Scientist: The target is a bacterial glycine-rich cell wall structural protein: MKVMLATKGSALDSEIDDRFARAGYFLIYDDETQHLDVIDNSKQLSHGAGPQAVQIAIDNACCCLLSAIPGENAIKAIKSAGIEVYEAVGLSASQALEKLKTNQLKKL

The starting antibody Fv, numbered sequentially along its heavy (H:) and light (L:) chains, is: VH: EVQLVQSGAEVKKPGSSVKVSCKASGYTFTDYFMHWVRQAPGQGLEWIGEIDPGDGDTNYNQKFKDRATLTVDKSTSTAYMELSSLRSEDTAVYYCARLPDVEEGNRELVIWGQGTLVTVSS VL: DIQMTQSPSSVSASVGDRVTITCKASQGILIFLAWYQQKPGKSPKLLIYAAGILQSGVPSRFSDSGSGTDFTLTISSLQPEDFATYFCQQFFSALITFGGGTKVEIK

Colleague: The structures are computed rather than measured, so every effect on binding is a prediction.

Scientist: What does H:Asp57Ser + L:Leu30Lys do?

Colleague: It is predicted to be very harmful. No reliable bound arrangement emerges, so the starting design stays. H:Asp57 only grazes target Ser46, whereas L:Leu30 rests against the target's helical Val54 and Ile58. A charged lysine plausibly suits that hydrophobic patch poorly, though either edit could be responsible.

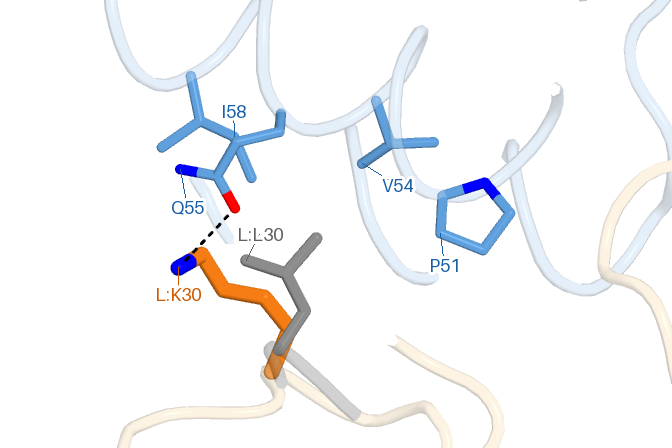
L:Leu30Lys near target Val54 and Ile58, with the old side chain gray, the new one orange and target residues blue. The close-ups each come from a single predicted structure, whose polar contacts are dashed; only those that persist from model to model count as bonds in the text.

Scientist: And L:Phe91Tyr?

Colleague: This variant is predicted to be helpful and becomes the best design so far. Phenylalanine hardly reaches target Pro51 and Asn73, while tyrosine both packs against Asn73 and hydrogen-bonds to it. The added hydroxyl likely gives that polar residue a partner without sacrificing the ring.

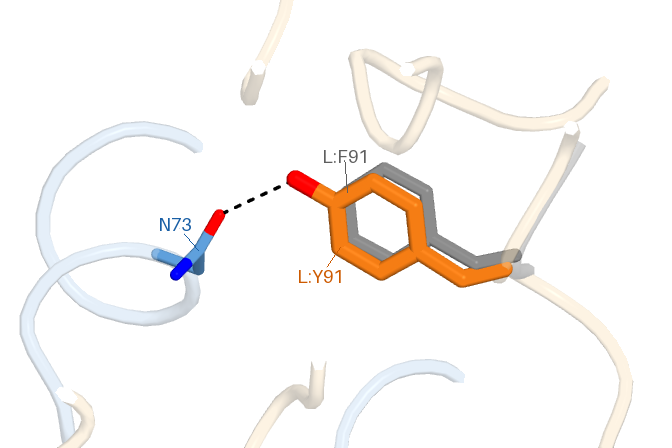
L:Phe91Tyr beside target Asn73.

Scientist: What about H:Glu103Asn + H:Asn106Glu?

Colleague: The pair is predicted to be harmless, but brings no gain and is dropped. H:103 trades a salt bridge with target Arg22 for hydrogen bonding to the backbone of His47 and Gly50, perhaps an even exchange. Neither residue at H:106 keeps steady contact with the target.

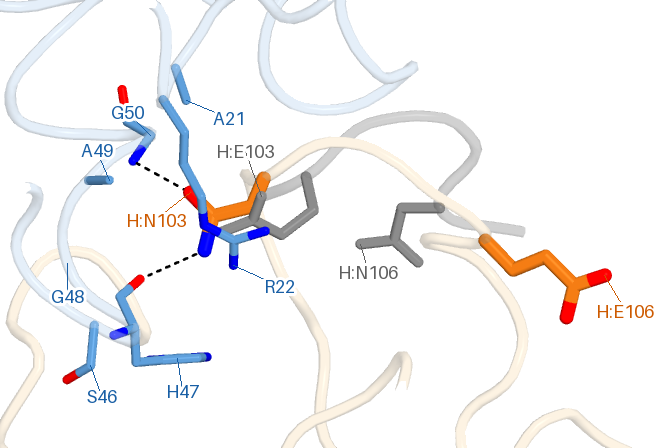
H:Glu103Asn + H:Asn106Glu, with target Arg22, His47 and Gly50.

Scientist: How does H:Glu104Asp + L:Phe92Ile fare?

Colleague: It is predicted to be harmful and is set aside. Aspartate retains the contacts with target Arg19 and Phe20 and adds Ala21. Isoleucine still meets target Pro51, but L:Leu30 loses its packing against Val54. Removing the aromatic ring may loosen the light chain's fit along that helix, although the edits are not separated.

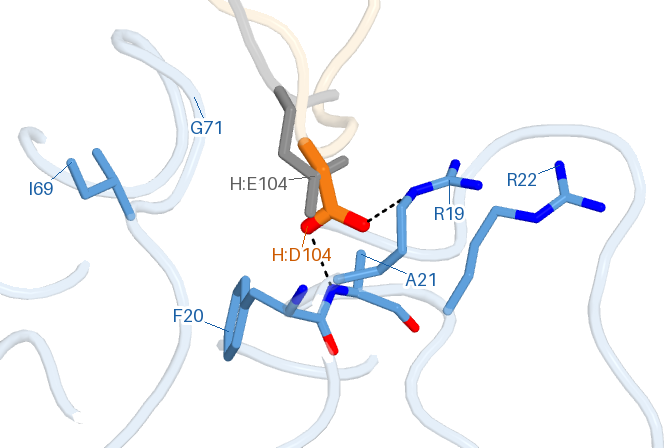
H:Glu104Asp near target Arg19, Phe20 and Ala21.

Scientist: What happens with H:Asp101Asn + H:Gly105Glu?

Colleague: The prediction is harmless, leaving the best design so far unchanged. H:101 gives up its hydrogen bond to target His47 and merely brushes His47 and Asn73. Glutamate at H:105 skims target Pro70, Gly71 and Glu72, where glycine skims Gly71. The lost bond appears dispensable here.

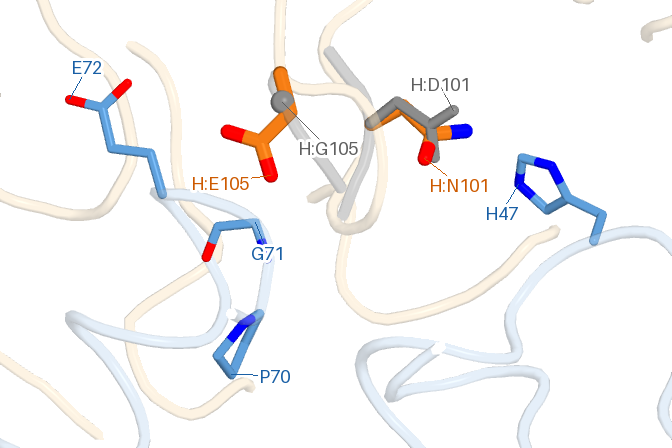
H:Asp101Asn + H:Gly105Glu, with target His47, Pro70, Gly71 and Glu72.

Scientist: And L:Ile31Val + L:Phe92Tyr?

Colleague: Together they are predicted to be helpful, and both carry forward. The smaller valine preserves packing against target Lys76 and Ala77. Tyrosine keeps a ring on target Pro51 and adds a hydrogen bond to Gln55. That bond is a plausible source of the gain, but valine may contribute too.

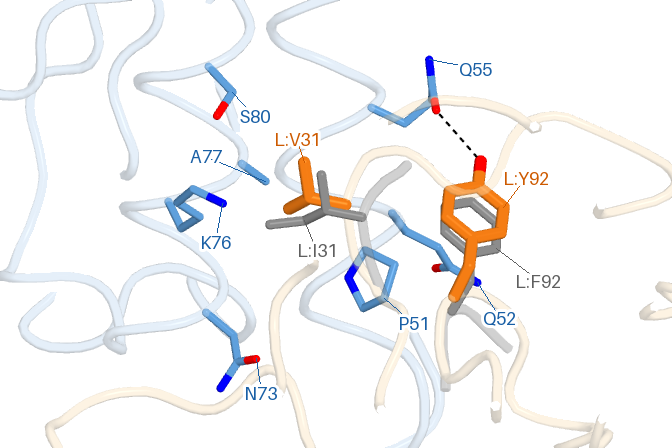
L:Ile31Val + L:Phe92Tyr, with target Pro51, Gln55, Lys76 and Ala77.

Scientist: What does H:Glu103Tyr do?

Colleague: That edit is predicted to be harmful, so glutamate stays. In the best design so far, its backbone hydrogen-bonds to the backbone of target Gly71. Tyrosine only grazes Gly71, and L:Ile53 loses its packing against target Lys76. Since asparagine is tolerated in an earlier pair, bulk seems a likelier problem than lost charge.

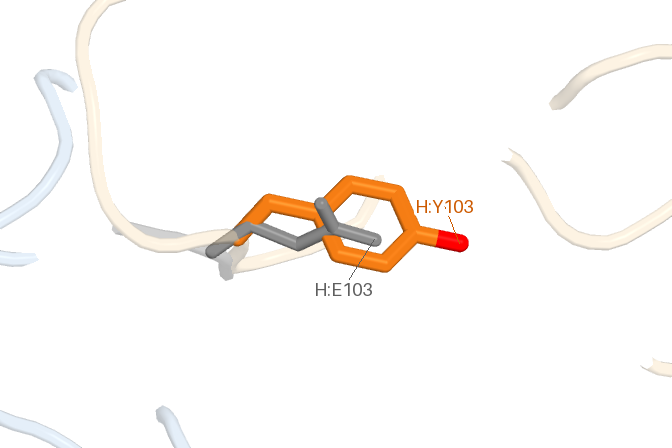
H:Glu103Tyr, with no target residue close enough to draw.

Scientist: How about H:Phe33Ser + L:Phe32Trp?

Colleague: This is predicted to be severely harmful and is discarded, with no dependable complex modelled. H:Phe33 lies against target Ser46 and His47, and L:Phe32 against Pro51, Asn73 and Ala77. Serine may leave a gap at the loop, and tryptophan may crowd the helices, but the blame cannot be divided.

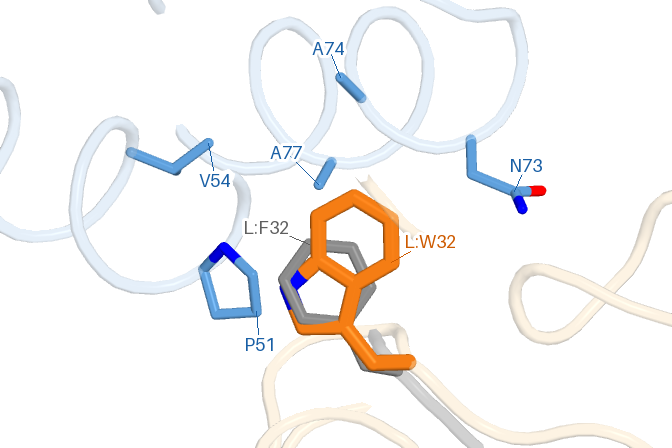
L:Phe32Trp among target Pro51, Asn73 and Ala77.

Scientist: And H:Asp101Asn + H:Asn106His?

Colleague: These are predicted to be harmless, and neither is kept. The hydrogen bond from H:101 to target Asn73 survives, presumably because it uses the binder's backbone. Histidine at H:106, like asparagine, finds no lasting contact.

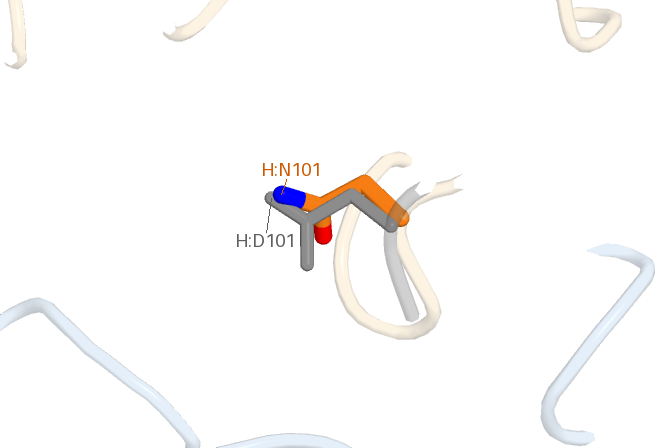
H:Asp101Asn, with no target residue within drawing range.

Scientist: What comes of H:Glu50Gly + L:Leu30Phe?

Colleague: A strongly harmful effect is predicted, so both are dropped. The binder can no longer be placed with confidence. Glycine removes the side chain lying against target His47, while phenylalanine may be too large for leucine's place on Val54 and Ile58. Both variants that replace L:Leu30 fare badly, though each includes another edit.

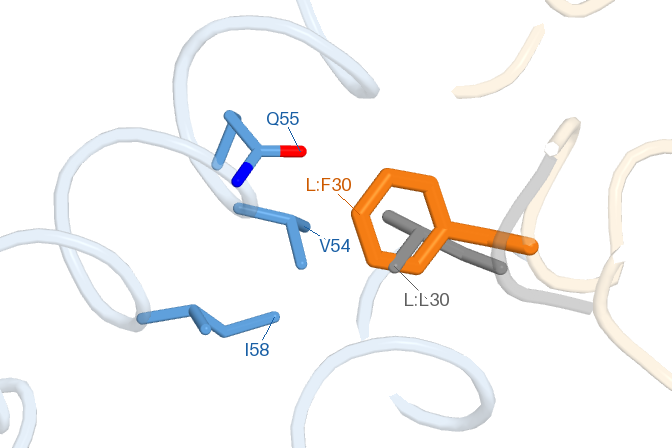
L:Leu30Phe near target Val54, Gln55 and Ile58.

Scientist: What about H:Phe33Tyr?

Colleague: It is predicted to be helpful and joins the best design so far. The ring stays against target His47 but no longer packs against Ser46. H:Glu103 gains hydrogen bonds to the backbone of target Gly48 and Ala49, plus packing against Ala49, while H:Asp101 loses its backbone bond to Asn73. Tyrosine shows no hydrogen bond to the target here, so the benefit may be indirect.

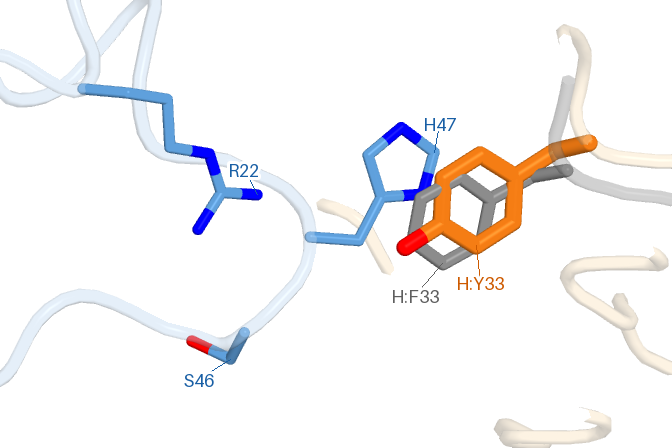
H:Phe33Tyr beside target Arg22, Ser46 and His47.

Scientist: How does H:Arg107Asp fare?

Colleague: The charge reversal is predicted to be harmless, and it is not adopted here. Neither side chain holds steady contact with the target. H:Asp101 regains its backbone bond to target Asn73, and H:Glu104 engages Arg19 and Phe20, yet these contacts bring no net benefit.

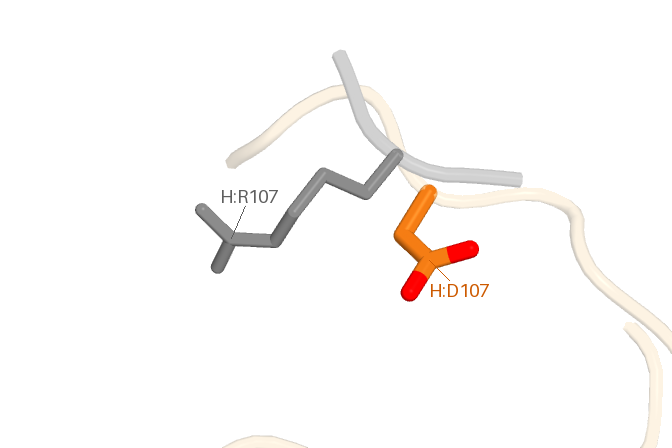
H:Arg107Asp, with no target residue near enough to show.

Scientist: And H:Val102Ile + L:Ala50Asp?

Colleague: They are predicted to be very harmful and are left behind, with no credible bound pose. H:Val102 nestles against target Gly50, Pro51, Asn73 and Ala74, where an extra carbon might not fit. L:Ala50 packs against target Lys76 and bonds to it through its own backbone. Aspartate could attract lysine in principle, but may lack room. Either edit could be the cause.

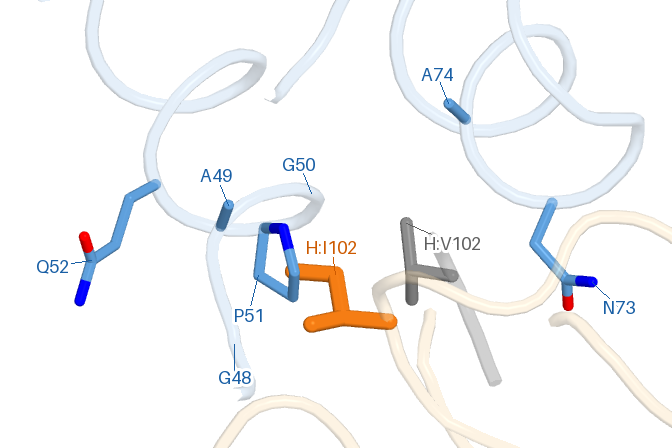
H:Val102Ile laid onto the earlier design's pose, with target Gly50, Pro51, Asn73 and Ala74.

Scientist: What does H:Gly54Glu + H:Arg107Asp do?

Colleague: This variant is predicted to be harmless, and the best design so far stands. H:54 has no stable target contact before or after. H:Asp107 now hydrogen-bonds to target Asn73 but sits near the negatively charged Glu72, so attraction and repulsion may cancel.

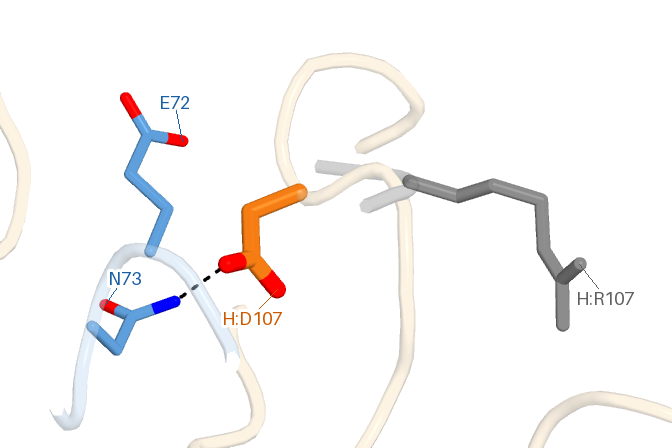
H:Arg107Asp near target Glu72 and Asn73, with the old binder laid onto the new pose.

Scientist: And H:Leu99Ala + H:Arg107Asp?

Colleague: The combination is predicted to be helpful, and both edits are kept. H:99 makes no steady target contact as either residue, and H:Asp107 only brushes target Gly48, but the pose shifts. H:Tyr33 gains a hydrogen bond to target Arg22, while H:Asp57 bonds to His47 and H:Asn59 packs against it. H:Asp101 lets go of His47, and H:Val102 of Gly50. As H:Arg107Asp alone changes little, the smaller alanine may let this heavy-chain loop resettle, by itself or with aspartate's help.

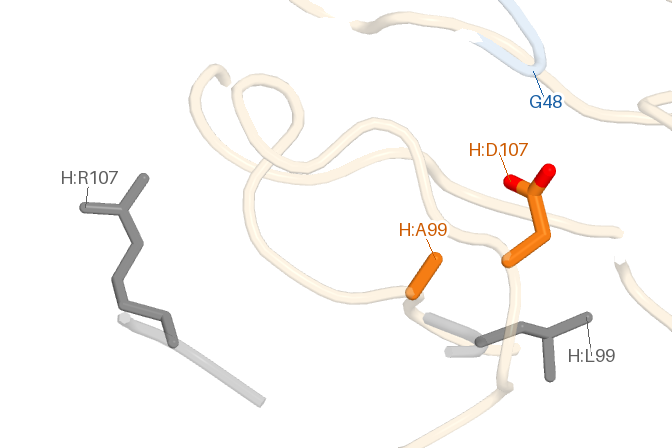
H:Leu99Ala + H:Arg107Asp and target Gly48, with the old binder laid onto the new pose.

Scientist: Which design is best overall?

Colleague: That last variant, which is predicted to be far better than the start and has a confidently modelled interface. It carries H:Phe33Tyr + H:Leu99Ala + H:Arg107Asp + L:Ile31Val + L:Phe91Tyr + L:Phe92Tyr.

Its sequence is: VH: EVQLVQSGAEVKKPGSSVKVSCKASGYTFTDYYMHWVRQAPGQGLEWIGEIDPGDGDTNYNQKFKDRATLTVDKSTSTAYMELSSLRSEDTAVYYCARAPDVEEGNDELVIWGQGTLVTVSS VL: DIQMTQSPSSVSASVGDRVTITCKASQGILVFLAWYQQKPGKSPKLLIYAAGILQSGVPSRFSDSGSGTDFTLTISSLQPEDFATYFCQQYYSALITFGGGTKVEIK

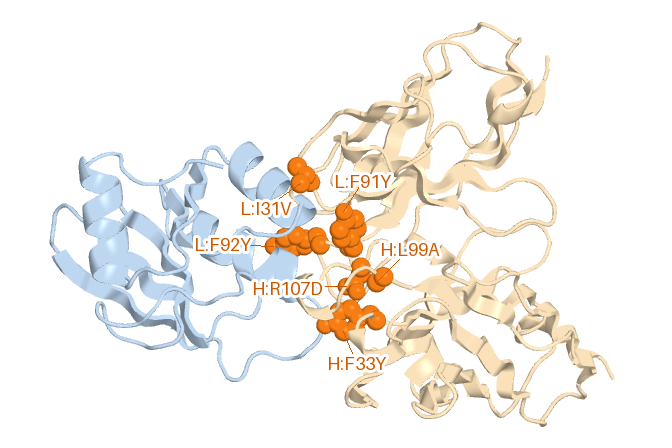
The whole final complex, with the target pale blue, the binder pale orange and side chains that differ from the start as orange spheres.

Scientist: So what does this target want from a binder?

Colleague: The predictions favor hydrophobic packing on its helices, edged with hydrogen bonds. That means leucine at L:30 against Ile58, a compact aliphatic residue at L:31 against Lys76 and Ala77, and phenylalanine at L:32 across Pro51, Val54, Asn73 and Ala77. Tyrosines at L:91 and L:92 reach Asn73 and Gln55 respectively, and L:Tyr49 reaches Glu72. The small L:Ala50 and L:Ala51 offer their backbones to Lys76.

At the target's loops, the predictions favor tyrosine at H:33, against His47 and bonded to Arg22 and the Ser46 backbone, with polar H:Glu50, H:Asp57 and H:Asn59 around His47. They also favor H:Ala99 paired with H:Asp107, while several other polar swaps in that binder loop make little difference.

The predictions argue against a bulky ring at H:103. With less certainty, because the edits come in pairs, they also disfavor charge or bulk at L:30, larger residues at L:32, L:50 or H:102, losing the ring at H:33 or L:92, and removing the side chain at H:50.